Designing a small binder for a Bifidobacterium nucleotide-binding protein

A phenylalanine on a strand of the target stood out at this binding site, where nonpolar side chains lay among glutamates and aspartates. The target was a CobQ/CobB/MinD/ParA nucleotide binding domain-containing protein from Bifidobacterium, and the starting design was a helical minibinder of 72 residues.

Target sequence: MIISVINLKGGSGKTTTAMALATAAARHNRNVSVLDTDPQGDATTWAGDAEDAGETLPFTVDSANIGKLKRLRKTMADDELVIIDCPPAGNVVDVACDVSDFVIVPATQGPFELSHALETAESLDAAGKPYALLLLKVENNKLAGNAVNLIRERGASVFDASVPKRVGMQKVIGHAFPSNLNGYEDVYSELEEVIA

Starting binder sequence: MTLREELKEILKKYYDDNDKIIQAFDDAIEEYREESDDPNIDEIEELIQKAKEKLKKGKSLMVVEAIIAQIN

The two are predicted to dock like this:
Amino acid sequence: MIISVINLKGGSGKTTTAMALATAAARHNRNVSVLDTDPQGDATTWAGDAEDAGETLPFTVDSANIGKLKRLRKTMADDELVIIDCPPAGNVVDVACDVSDFVIVPATQGPFELSHALETAESLDAAGKPYALLLLKVENNKLAGNAVNLIRERGASVFDASVPKRVGMQKVIGHAFPSNLNGYEDVYSELEEVIA
Amino acid sequence: MTLREELKEILKKYYDDNDKIIQAFDDAIEEYREESDDPNIDEIEELIQKAKEKLKKGKSLMVVEAIIAQIN
């Protein structure tokens, strides 16, 4: 199973989403790996910082280029869950989408970011690629539910689960996640229904 | 309009009523079977049955959309 985390606008929380979902999957005894395809290397840096702090991530993080992505189906284990952390732009995004079974599009509720996420959703839908938007940094459950319904009224796919806004989430960057995944447990439970 | 596009329109139209989605999926696949010689009809029906089971269990529409996206 190959999943890409994609948003064509930077600062969308895609690296955190990839790392949190990989953590959730590993805690459910999946054979999971993260491929970092972003030239900034945020996932690779996160994993390196955790190792330097003496912390062990329950999954591997490796860099990947277009060539590695094109060969991924031949080289991955049959039971492997691969999560691809994509850059905001470039040919590698197209290759990552092409090899993926499912695409996650994280977005905050700002009108600019939601508009860009919906544009990404339209492109994936036109390509017949299974996908869903994932709402991040949600203020409360009522606002999350309203936003989900509005997205569905526009014909876009979206997770029922959302990731709440929480003080201190930025402090997890560069560390292994604590037992509480800040709502990513519910996101993973929903995702498990797609990948099972 | 492809079958996949029709199923997506059903989800958009009835997004808050799983029983209406299930009935509309049944109507769409019955019509498609009668009007089409699609060699993949058995695979398509298996995917639609899987989608209906998720709807009956109250799973999210995201899961249903992911299943129907596999229909060509």

All structures and binding effects here came from calculation, not experiment. A script made each variant by introducing one replacement into the template, meaning the best design up to that point.

At the start, the binder's fourth helix lay against that phenylalanine, Phe102, and against a target helix bearing Glu190, Glu193 and Val194. The binder's first helix and the loop after it met the target's Asp125, Glu153 and Gly155.

E65V, in the binder's fourth helix, appeared detrimental to predicted binding. Glu65 had rested against the target's Ser157, whereas the valine variant could not be placed reliably on the target. A short, branched, nonpolar side chain may have suited both the polar neighbor and the helix less well. The starting design remained the template.

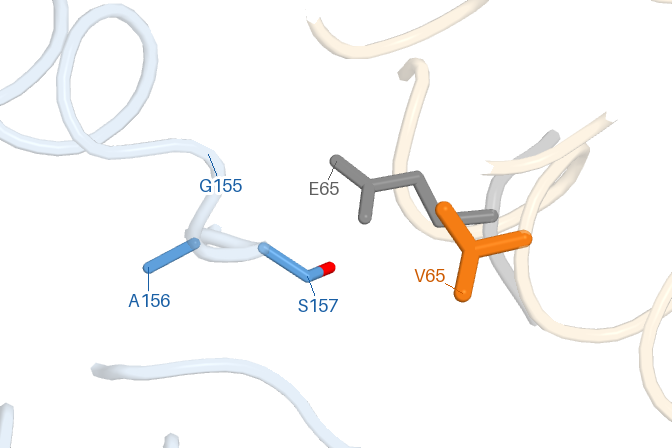
E65V, with the old side chain in gray, the new one in orange, and the target's Gly155, Ala156 and Ser157 in blue. These views use one predicted model apiece and draw its polar contacts as dashes; the text counts only contacts that most of the models share.

In our computational screen, L11I was predicted to strengthen binding. Neither leucine nor isoleucine at this position in the first helix kept up any contact with the target, so the contacts did not explain the gain. An adjustment of the binder's own packing was one possibility. This variant became the template.

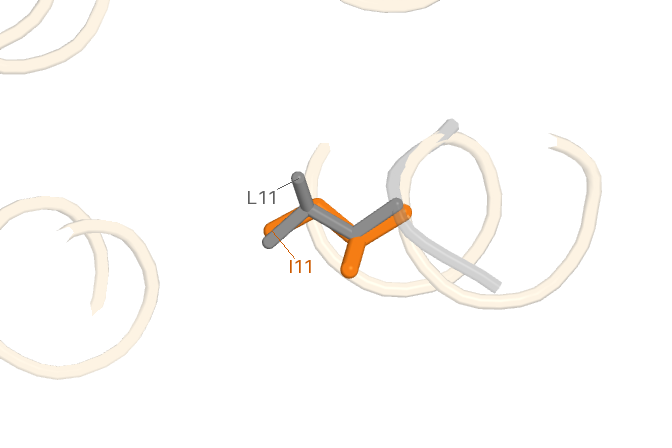
L11I, with no target residue near enough to be drawn.

With K12E in place, modelled binding to the target was weaker than for the template. Both side chains touched the target's Gly155 from the first helix, but in the variant the binder's Tyr15 lost its contact with the target's Arg152. Reversing the charge may have been unfavorable on a face that approached the target's acidic Asp125 and Glu153. Lysine was kept.

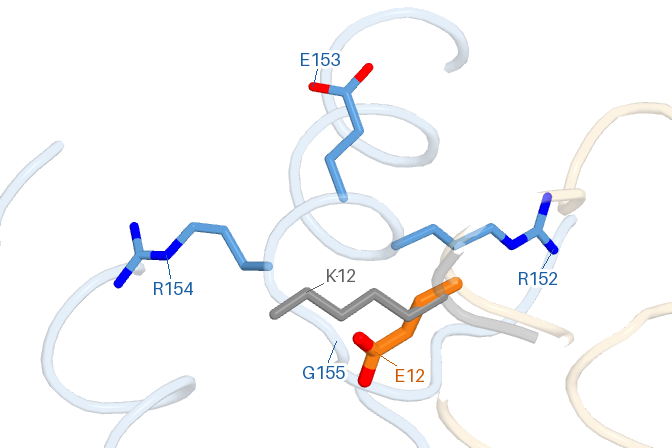
K12E beside the target's Arg152, Glu153, Arg154 and Gly155.

E34A, in the second helix, appeared inconsequential for computed binding. Neither the glutamate nor the alanine engaged the target in a lasting way, which probably explained why removing a charge mattered so little. The replacement was not carried forward.

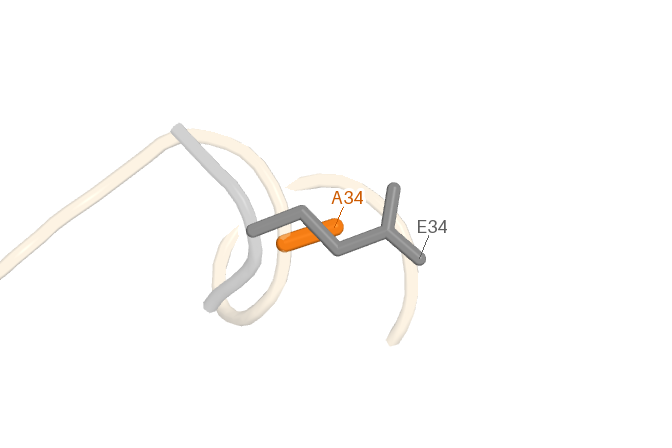
E34A, with no target residue within drawing range.

The screen predicted that K8Y would weaken binding greatly. Lys8, in the binder's first helix, had formed a salt bridge with the target's Asp125, while tyrosine found no stable partner. Elsewhere, the binder's Met62 and Ala66 lost contact with the target's Val158 and Phe102, respectively, although its Glu65 gained a hydrogen bond to the target's Ser157. Losing the charge pair probably contributed to the drop, and the template stayed as it was.

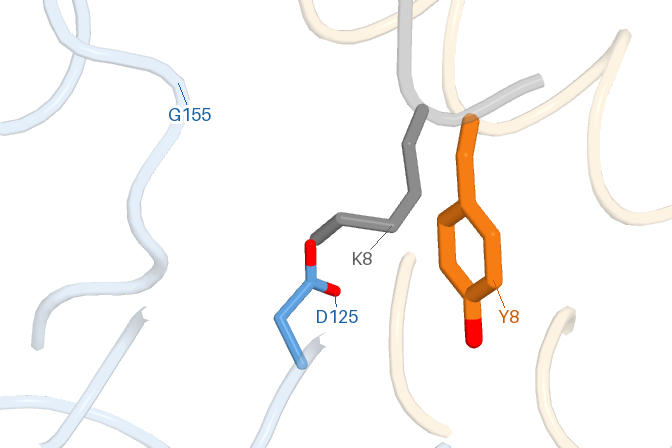
K8Y near the target's Asp125 and Gly155.

With M62R in place, predicted binding was far weaker than for the template. From the fourth helix, Met62 had nestled among the target's Phe102, Ala132, Val158, Phe159, Glu190 and Val194. The arginine variant yielded no trustworthy bound arrangement and was dropped. This mostly nonpolar pocket was probably a poor home for a large charged group, which is costly to remove from water.

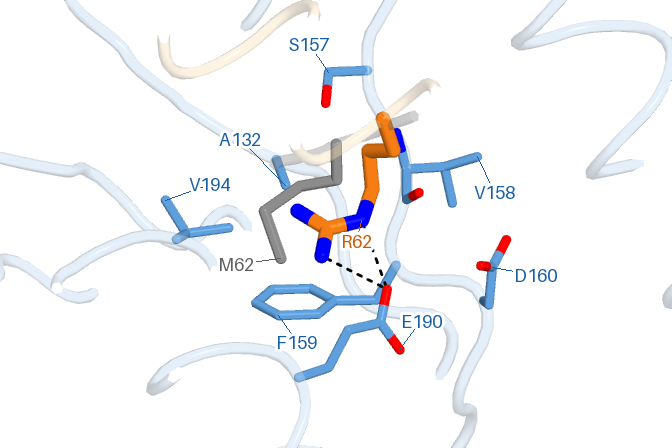
M62R among target residues including Ala132, Val158, Phe159, Glu190 and Val194.

V63N, one step along the same helix, appeared harmful to binding in the model. Valine had leaned on the target's Glu193. Asparagine kept that contact, touched the target's Val194 and hydrogen-bonded to its backbone, while the binder's Lys54 gained a hydrogen bond to the backbone of Glu193. However, the binder's Met62 and Ala66 came away from the target's Val158 and Val194, respectively. The new polar bonds apparently did not repay the lost nonpolar packing, and valine stayed.

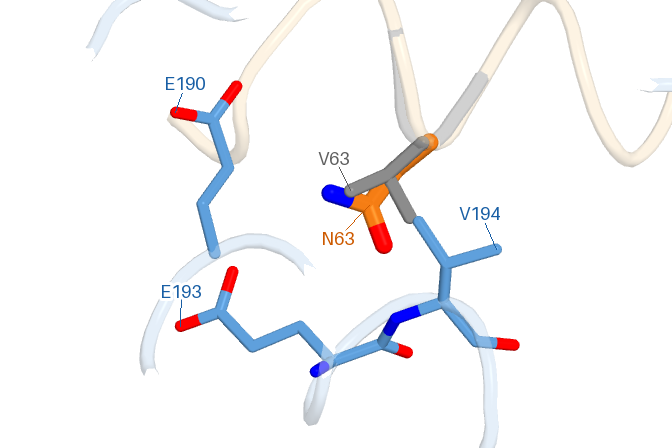
V63N alongside the target's Glu190, Glu193 and Val194.

In the screen, A69R was predicted to weaken binding. Ala69, farther along the fourth helix, had sat against Pro130 in a target loop. Arginine preserved that contact and added a salt bridge to the target's Asp125, and the binder's Glu65 gained a hydrogen bond to the target's Ser157. Yet the binder's Ala66 lost touch with the target's Phe102, suggesting that the longer side chain had nudged the helix out of position. The template kept alanine.

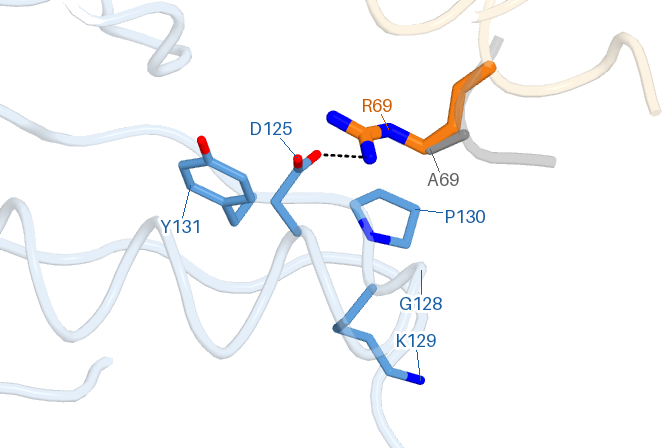
A69R with the target's Asp125, Gly128, Lys129, Pro130 and Tyr131.

With M62I in place, computed binding was stronger than for the template. Isoleucine held methionine's pocket contacts except the one with the target's Phe102. Nearby, the backbone of the binder's Ser60 gained a hydrogen bond to the target's Glu193, and the binder's Val63 took over from its Ala66 in touching the target's Val194. The binder's Lys54 and Lys59 both gave up salt bridges to Glu193.

A compact, less flexible aliphatic side chain may have seated the helix well enough to outweigh those losses. M62I joined L11I in the new template.

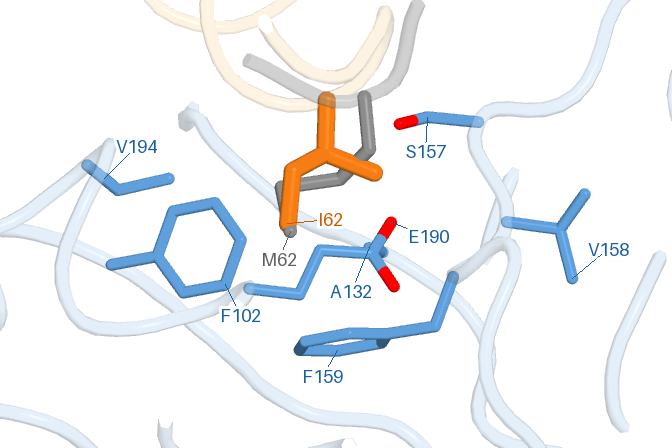
M62I among target residues including Phe102, Ala132, Val158, Phe159 and Val194.

I62F appeared highly detrimental to predicted binding. Where isoleucine had fitted against the target's Ala132, Val158, Phe159, Glu190 and Val194, phenylalanine left the binding geometry uncertain. Being nonpolar was evidently not enough, and the rigid ring was probably the wrong size or shape for the pocket. Isoleucine was retained.

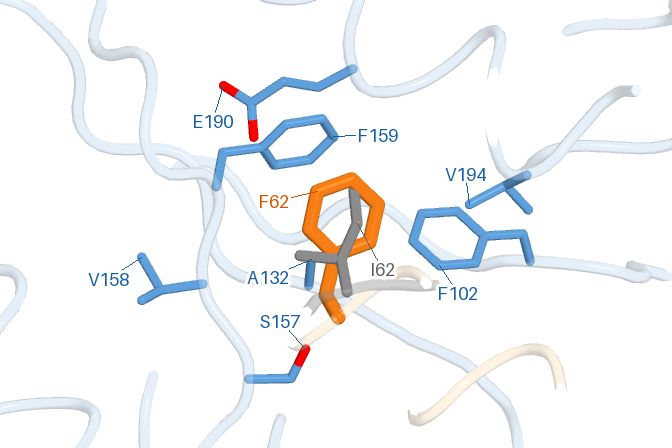
I62F with target residues including Phe102, Val158, Phe159 and Val194.

Our screen predicted that K8R would weaken binding. Arginine kept lysine's salt bridge to the target's Asp125, the binder's Lys12 formed another to the same residue, and its Lys54 and Lys59 paired with the target's Glu193 again. Meanwhile, the binder lost the backbone hydrogen bond from its Ser60, along with the packing of its Val63 and Glu65 against the target's Val194 and Ser157. Positive charge alone seemed insufficient here, perhaps because arginine's longer reach shifted the fit elsewhere. Lysine stayed in the template.

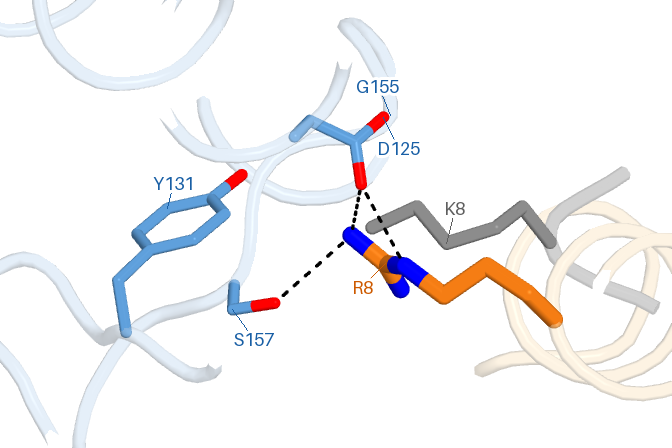
K8R near the target's Asp125, Tyr131, Gly155 and Ser157.

With S36T in place, expected binding was about the same as for the template. This binder loop position had no persistent contact with the target as either serine or threonine. The binder's Lys12 picked up a contact with the target's Arg154, without evident benefit, and the replacement was not adopted.

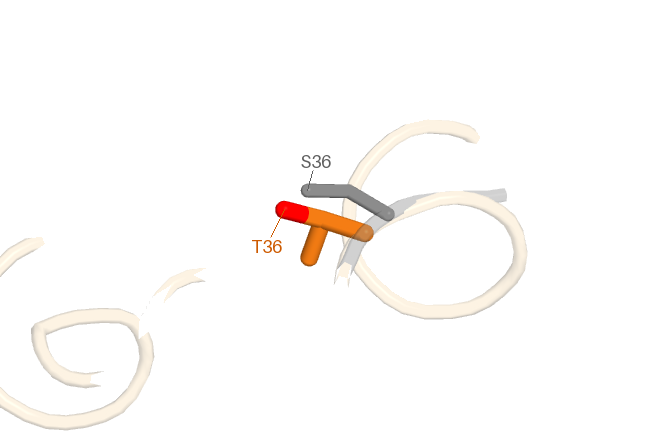
S36T, with no target residue close enough to show.

I62H appeared very damaging to binding in the calculations. Histidine kept most of isoleucine's contacts and hydrogen-bonded to the target's Glu190, but neither it nor the binder's Val63 touched the target's Val194. The binder's Ser60 traded its backbone hydrogen bond to the target's Glu193 for a bond to the target's Asp160, and the salt bridges from the binder's Lys54 and Lys59 returned. A polar ring was probably a poor substitute for aliphatic packing, even with these additions. The variant was set aside.

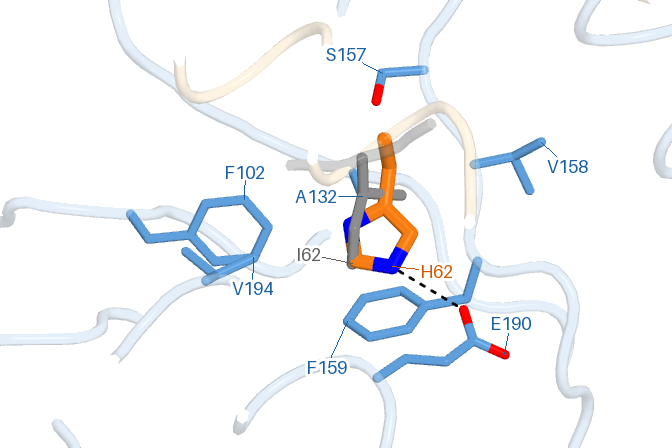
I62H among target residues including Ala132, Val158, Phe159, Glu190 and Val194.

In the computational screen, Y15P was predicted to weaken binding sharply. From a binder loop, Tyr15 had lain against the target's Arg152 and Glu153 and made a hydrogen bond to the latter. Proline maintained no contact with the target. Tyrosine can offer both a broad ring and a hydroxyl to long charged side chains, so the loss of both probably mattered, and proline may also have reshaped the loop. Tyrosine was kept.

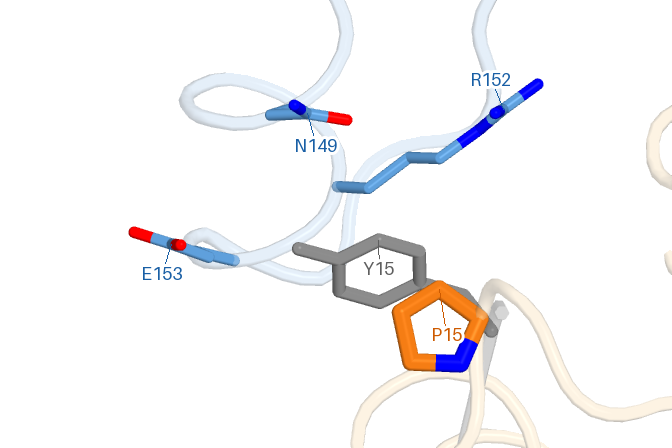
Y15P beside the target's Asn149, Arg152 and Glu153.

With A66I in place, modelled binding was far weaker than for the template. Alanine's methyl group had met the target's Phe102 from the fourth helix, whereas no dependable complex emerged for isoleucine. The likeliest reading was that the helix passed too close to the target to admit a bulkier side chain. The template was unchanged.

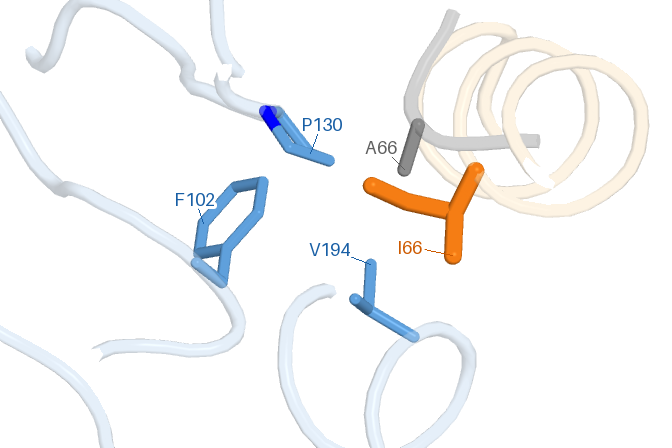
A66I with the target's Phe102, Pro130 and Val194.

The best design overall therefore carried L11I and M62I. It was predicted to bind far better than the starting design, and its interface was modelled with confidence.

Final binder sequence: MTLREELKEIIKKYYDDNDKIIQAFDDAIEEYREESDDPNIDEIEELIQKAKEKLKKGKSLIVVEAIIAQIN

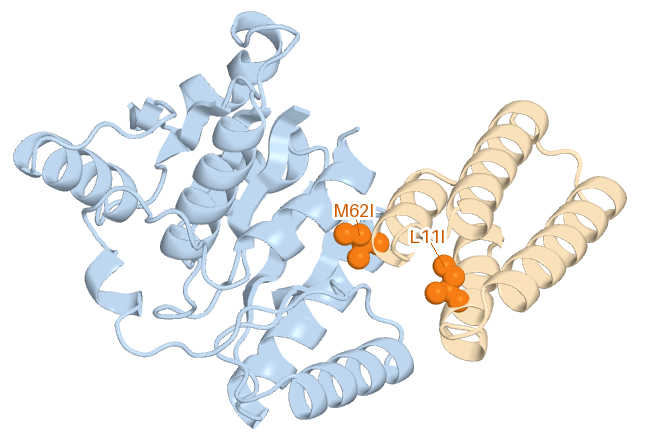
The whole final complex, with the target in pale blue, the binder in pale orange, and the side chains changed by L11I and M62I as orange spheres.

For this target, the predictions favored an aliphatic side chain at binder position 62, in the pocket lined by the target's Ala132, Val158, Phe159, Glu190 and Val194. Isoleucine did better there than methionine, while arginine, phenylalanine and histidine fared very poorly. Around this anchor, they favored valine at binder position 63, glutamate at 65 against the target's Ser157, and small alanines at 66 and 69 facing the target's Phe102 and Pro130. The binder's Ser60, though never varied, supplied hydrogen bonds to the target's Glu190 and Glu193.

On the more polar side of the site, the predictions favored lysine at binder position 8 for the target's Asp125, lysine over glutamate at 12, and tyrosine at 15 for the target's Arg152 and Glu153. Isoleucine at binder position 11 seemed to help indirectly. The changes to avoid were extra bulk where the fourth helix ran close to the target and new salt bridges or hydrogen bonds that came at a net cost in nonpolar packing.